The target was the bacterial cytotoxic translational repressor of a toxin-antitoxin stability system.

Target sequence: MAAAPSRIRLDLNSPEFQDVFLTLQGDELRQAVTGLRRLRELDWNSLYRHTGFRWEAIEHLRAPNGARVYSLRLSQRIRAVAFREGDFLRLVSLHPDHDSAYEP

Starting minibinder sequence: GKEEARKYLEELFELLEEELSEEIAEEVLNMSPDDLKGYSIELLLDFFERKFEEIEEFGYDGPDDIDVEELKEHFKKAMELKAKIRKYLESQ

Here is the predicted structure of the unmutated complex.
């Protein structure tokens, strides 16, 4: 029985994610960092049921490894696109404009 | 090699205002590349939160101050240092 808590580990290495992250304004940057830190404090089951993060599948997108891709809210305006690989939550992209998270 | 990667790690810890002990250095230089990804992001996010707490304590005077741009430069440099350490870990 692997009883160790399954903490979410973040991967922020995607160039697409980093390019947008580096454009954030002061309050946006603070909100994004806070949201990311809160993600690290969850286990996976908590994330799946978290009403604030709103973990939702994006049916028309797939990760490079074929995994399902999900959106989540880092703040009211900031959405992230990510997928799970093991204990890693790999951030693919960041969208300070809510609607752009759902474009191809 | 290992000595060069250790220098990058020292620079990373200094950049993020963390103390680097011999035990931590040995642990990091023996990590898998994936473990380094997780560990380095934890350090970076901890650094950002400390800086945001300092800004709030000293009063917020305006949006997009020099501190925000310095944090972005720290992010870029931290990612570069991490990539160099990761190349060492991948190459052995």
């Amino acid at each position: 029985m692997a009883a160790a808590p399954s903490r979410i580990r973040l991967d922020l290495n995607s160039p697409e994610f980093q390019d947008v992250f580096l454009t954030l304004q002061g309050d946006e940057l603070r909100q994004a960092v806070t949201g990311l830190r809160r993600l690290r404090e969850l286990d996976w089951n908590s994330l799946y049921r978290h009403t604030g993060f709103r973990w939702e599948a994006i049916e028309h997108l797939r990760a490079p490894n074929g995994a399902r891709v999900y959106s989540l809210r880092l703040s009211q305006r900031i959405r992230a696109v990510a997928f799970r690989e093991g204990d890693f939550l790999r951030l693919v992209s960041l969208h300070p404009d809510h609607d752009s998270a759902y474009e191809p | 090699g290992k000595e060069e990667a250790r220098k990058y790690l020292e620079e990373l810890f200094e950049l993020l205002e963390e103390e680097l002990s011999e035990e931590i250095a040995e642990e990091v230089l023996n990590m898998s590349p994936d473990d380094l990804k997780g560990y380095s992001i934890e350090l970076l996010l901890d650094f950002f939160e400390r800086k945001f707490e300092e800004i709030e304590e000293f009063g917020y005077d305006g949006p997009d101050d020099i501190d925000v741009e310095e944090l972005k430069e720290h992010f870029k440099k931290a990612m570069e240092l991490k990539a160099k350490i990761r190349k060492y870990l991948e190459s052995q």

All structures and binding effects described here were computed, and none were measured.

Round 1 tried K72W in helix 4 of the binder, where the lysine lay against target L22 and hydrogen bonded to the backbone of L22 and L24. Predicted binding was far weaker, and the starting design remained the parent sequence. The variant had no reliable docked position. Tryptophan probably could not reproduce the way a slender, flexible lysine reaches backbone carbonyls.

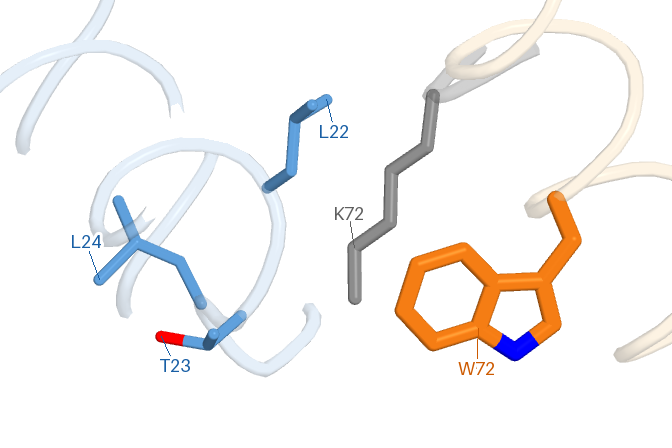
K72W overlaid on the parent's pose near target L22, T23 and L24, with the old side chain gray, the new one orange and target residues blue. The close-ups each come from a single predicted structure, whose polar contacts are dashed; the description keeps to bonds found in a majority of the models.

Round 2 made the substitution I41M in helix 3, where the isoleucine touched target L10 and L12. The variant ranked about level with the parent sequence and was not kept. Methionine retained L12 but lost L10, while binder F48 picked up target L29, so the changes may have offset each other.

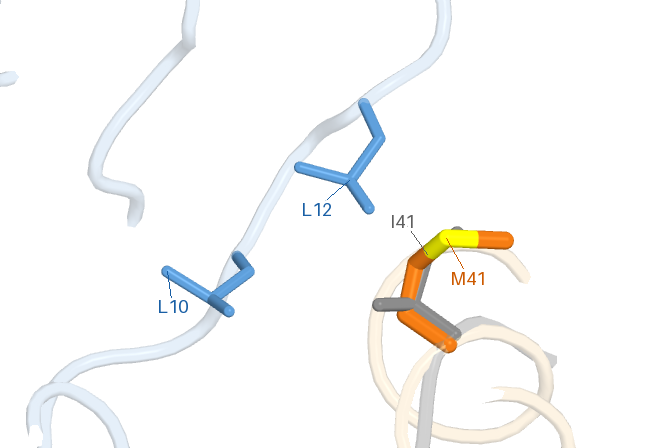
I41M beside target L10 and L12.

Round 3 tested Y60W, at a binder loop residue with no consistent target contact. It ranked lower and was dropped. No dependable complex emerged, and the tyrosine's contacts offered no explanation.

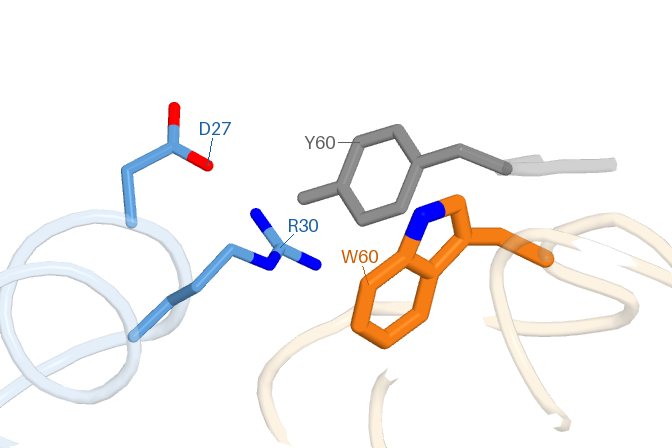
Y60W with target D27 and R30.

In round 4, D46W replaced a helix 3 aspartate that formed salt bridges with target R37 and R40. Predicted binding weakened, so the aspartate stayed. The variant's placement was uncertain, but removing a negative charge beside these arginines was a likely cost.

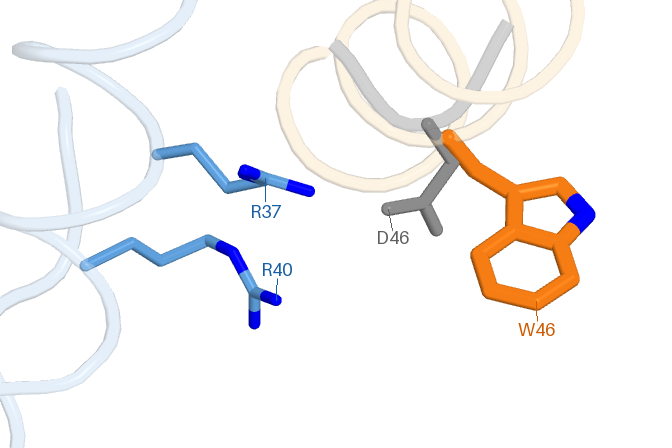
D46W near target R37 and R40.

Round 5 returned to the lysine that bonded to the backbone of target L22 and L24, this time with K72E. The variant ranked far lower and was discarded, with no convincing bound arrangement. Glutamate cannot donate hydrogen bonds to carbonyls. Together with K72W, this suggested a need for a long, positively charged donor here.

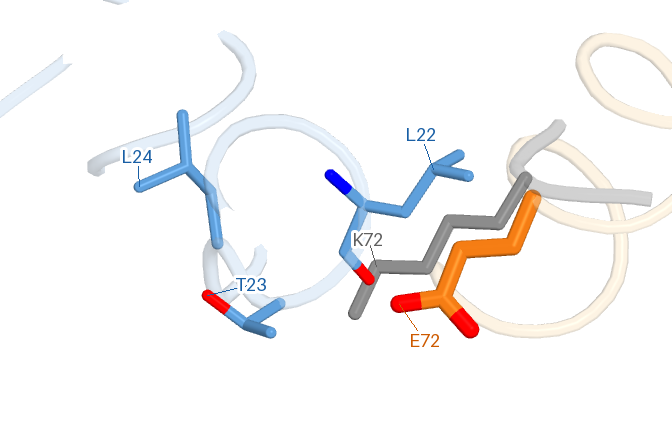
K72E alongside target L22, T23 and L24.

Round 6 introduced I41T at the isoleucine resting on target L10 and L12. Predicted binding was stronger, and this became the parent sequence. Threonine held on to both leucines, and binder F48 gained target L29. That gain had also appeared with the neutral I41M, so it was unlikely to be the whole reason. A smaller side chain that kept isoleucine's beta branch may have fitted better.

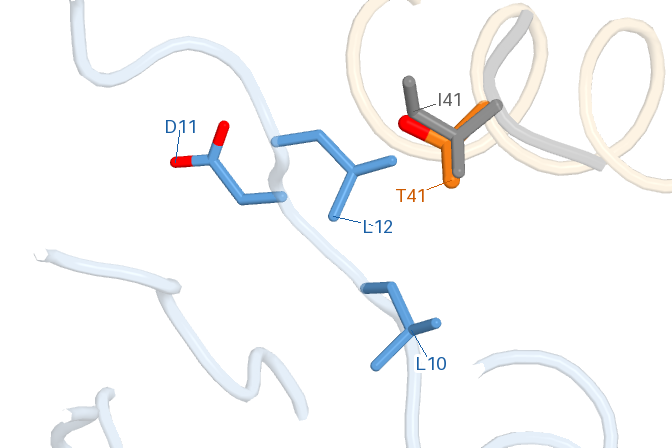
I41T with target L10, D11 and L12.

In round 7 the substitution was L45W, at a helix 3 leucine nestled against target L36 and R40. It ranked far below the new parent and was rejected. There was no trustworthy complex to inspect, though the indole ring was plausibly too large for the space against the target helix.

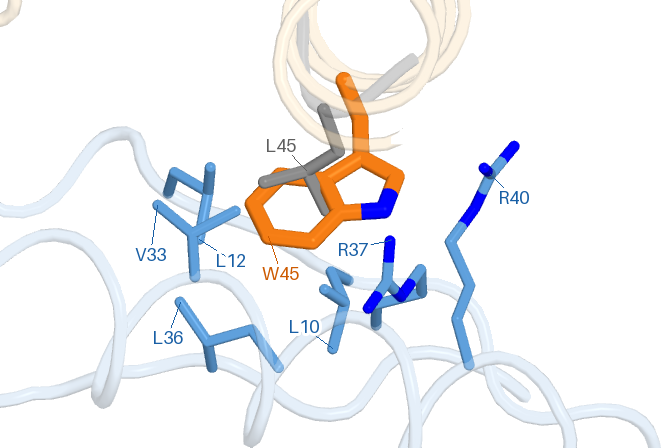
L45W among target L10, L12, V33, L36, R37 and R40.

Round 8 reversed a charge with D34K. The binder's aspartate had touched target F88 and formed a salt bridge with R90. Predicted binding fell sharply, and D34 was retained. The variant could not be placed with confidence. Most likely, an attraction to the arginine had become a repulsion.

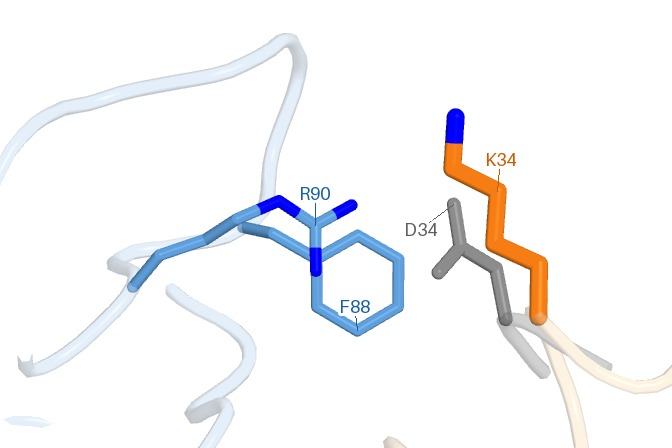
D34K next to target F88 and R90.

Round 9 tried F48M, where the binder's ring sat on a hydrophobic patch of target F21, L29 and V33. This ranked higher and was carried forward with I41T. Methionine contacted F21 and V33. Elsewhere, binder K37 settled against target D11 and F88, and binder L45 reached target L12, while binder K37 and K82 lost their contacts with target N13. The flexible side chain may have let the helix seat more comfortably while still covering the patch.

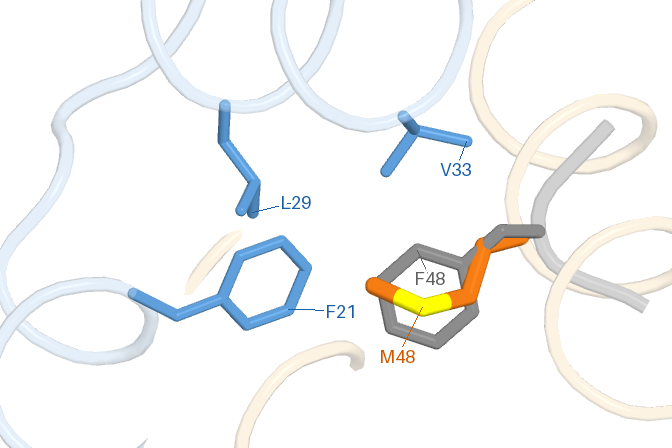
F48M facing target F21, L29 and V33.

Round 10 moved a turn along helix 3 to F52W, at a phenylalanine that leaned on target L29 and R30. Predicted binding was much weaker, leaving the parent unchanged. Tryptophan kept only R30. Binder K37 also stopped packing against target D11 and F88, and binder L45 lost target R37, suggesting that the larger ring disturbed the fit well along the helix.

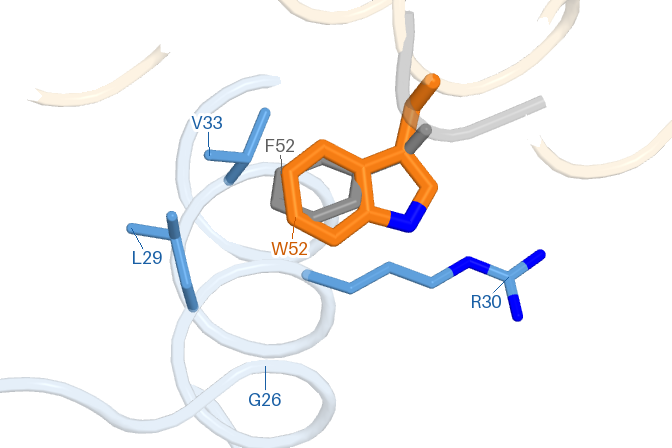
F52W with target G26, L29, R30 and V33.

Round 11 repeated D46W on the updated parent, whose aspartate still paired with target R37 and R40. Again it ranked lower and was set aside. This time the model showed tryptophan making no lasting contact with the target, supporting the idea that the salt bridges had been given up for nothing in return.

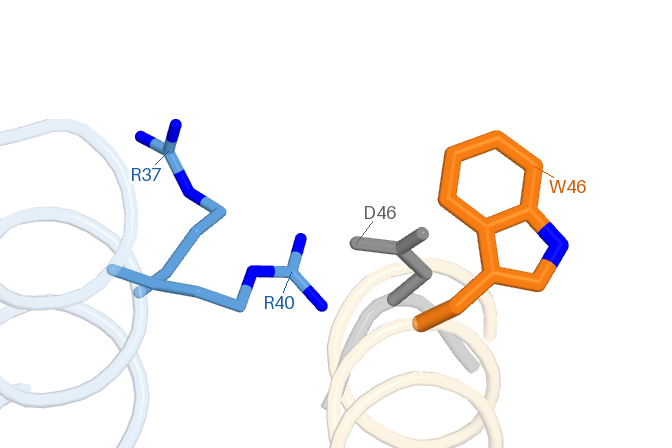
D46W beside target R37 and R40.

Round 12 shortened a helix 3 side chain with E42D. The glutamate had lain against target R40 without forming a salt bridge. Predicted binding became far stronger, and the substitution joined the parent sequence. Aspartate still touched R40, but added salt bridges to target R7 and R40 and a backbone hydrogen bond with R40. Since the charge was unchanged, the benefit probably came from positioning the carboxylate better.

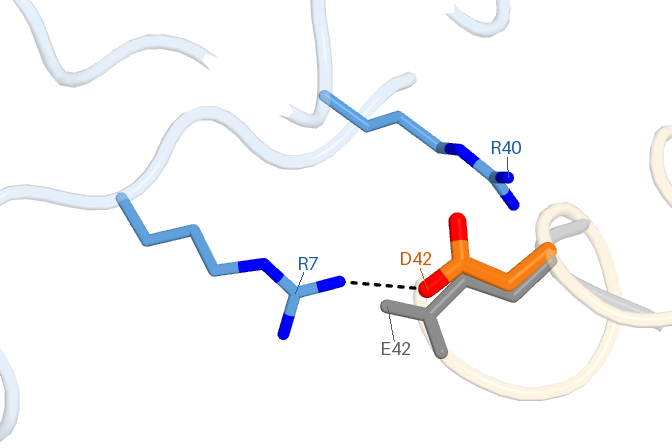
E42D near target R7 and R40.

In round 13, E49G removed a binder side chain that hydrogen bonded to target T34 and rested on R37. The ranking was essentially unchanged, and E49 stayed. Glycine only grazed target V33 and R37, and binder L45 lost its contact with R37. The glutamate's interactions apparently contributed little on balance.

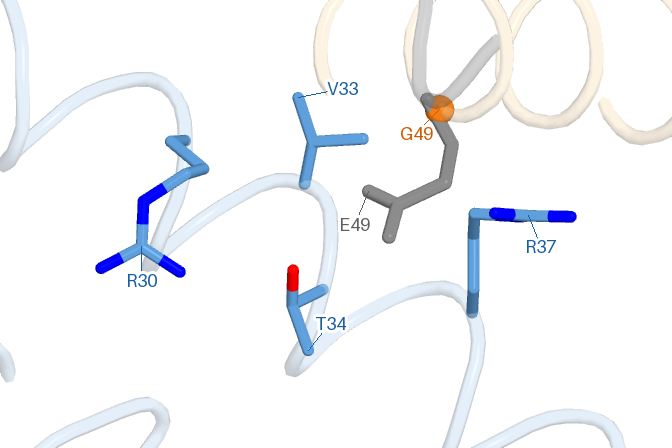
E49G with target R30, V33, T34 and R37.

Round 14 tested E56N, at a helix 3 glutamate that just brushed target R30. Predicted binding held about steady, so the parent was kept. Asparagine made similarly marginal contact, as might be expected at the rim of an interface.

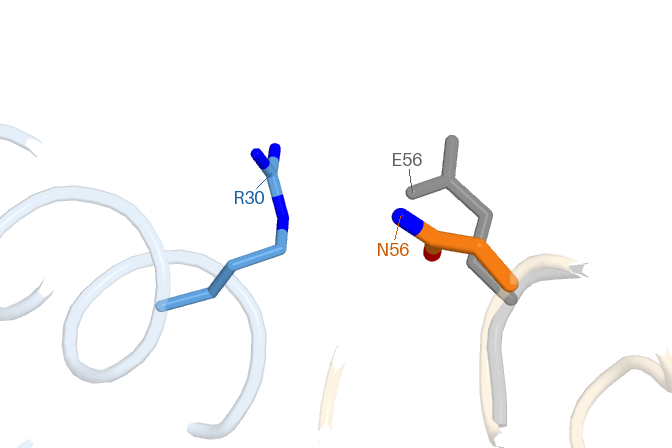
E56N near target R30.

Round 15 used F52Y to add a hydroxyl to the binder ring lying on target L29 and R30. The variant ranked lower and was not adopted. Tyrosine touched the same residues, so the contacts did not explain the drop. Considered with F52W, it hinted that the site tolerated extra size or polarity poorly.

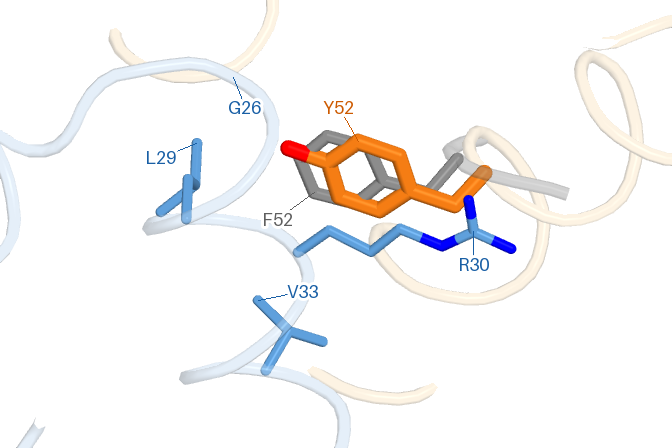
F52Y among target G26, L29, R30 and V33.

Round 16 made the substitution K37T. The binder's lysine had contacted target D11 and F88 and formed a salt bridge with D11, but also sat near the positive charge of target R90. Stronger predicted binding made this the new parent sequence. Threonine touched D11 and hydrogen bonded to target N13. Binder D34 regained its salt bridge with R90, binder M79 met target Q18, and binder R86 bonded to N13. Relieving repulsion near R90 may have outweighed the loss of the lysine's salt bridge.

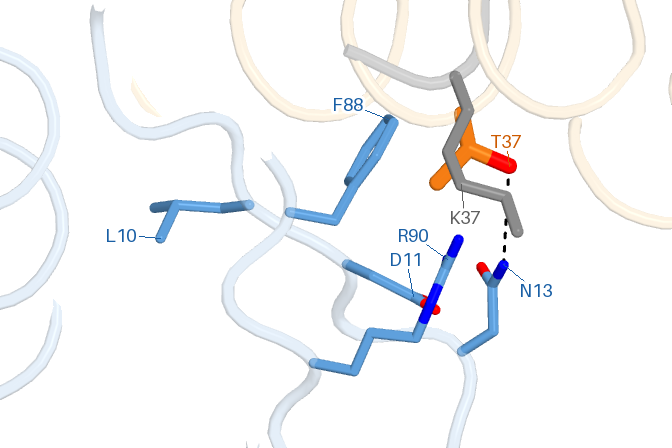
K37T with target L10, D11, N13, F88 and R90.

Round 17 tried T37W, replacing the threonine that touched target D11 and bonded to N13. It ranked about the same, and threonine was retained. Tryptophan hydrogen bonded to D11 and lay across D11, N13 and F88, and binder F75 gained target L12. However, the contacts just gained by binder D34, M79 and R86 disappeared. That two such different neutral residues did about equally well suggested that removing the positive charge mattered more than size.

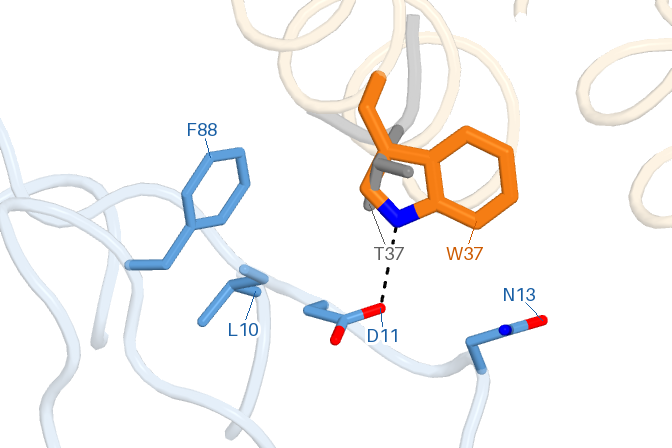
T37W beside target L10, D11, N13 and F88.

The best design overall carried K37T, I41T, E42D and F48M. It ranked far higher than the start, and its interface was predicted with confidence.

Final sequence: GKEEARKYLEELFELLEEELSEEIAEEVLNMSPDDLTGYSTDLLLDFMERKFEEIEEFGYDGPDDIDVEELKEHFKKAMELKAKIRKYLESQ

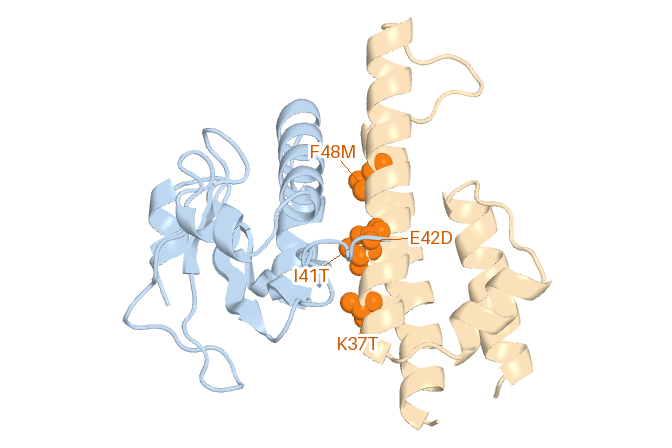
The whole final complex, with the target pale blue, the binder pale orange and side chains that differ from the start as orange spheres.

Overall, the predictions favored a binder whose helix 3 set acidic residues against the target's arginines. Binder D34 paired with target R90, D46 with R37 and R40, and D42 with R40, where aspartate ranked far above glutamate. The bridge from D42 to target R7 was absent from the final model. Binder D35 also paired with target R9, but was never varied. At binder position 37, near R90, an uncharged residue was preferred to lysine.

Between those charges, the predictions favored side chains of modest size: binder T41 on target L10 and L12, L45 on L36 and R37, a flexible M48 on F21, L29 and V33, and a plain phenyl ring at position 52 on L29 and R30. On helix 4, they favored keeping K72 to reach the backbone of target L22 and L24. Binder F75, K76 and M79 added packing nearby, although their importance went untested.

Binder positions 49 and 56 tolerated the substitutions tried, even though E56 formed a salt bridge with target R30 in the final model. The changes to avoid, by these predictions, were a positive charge at binder position 34, tryptophan at 45, 46 or loop position 60, a larger or more polar ring at 52, and tryptophan or glutamate in place of K72.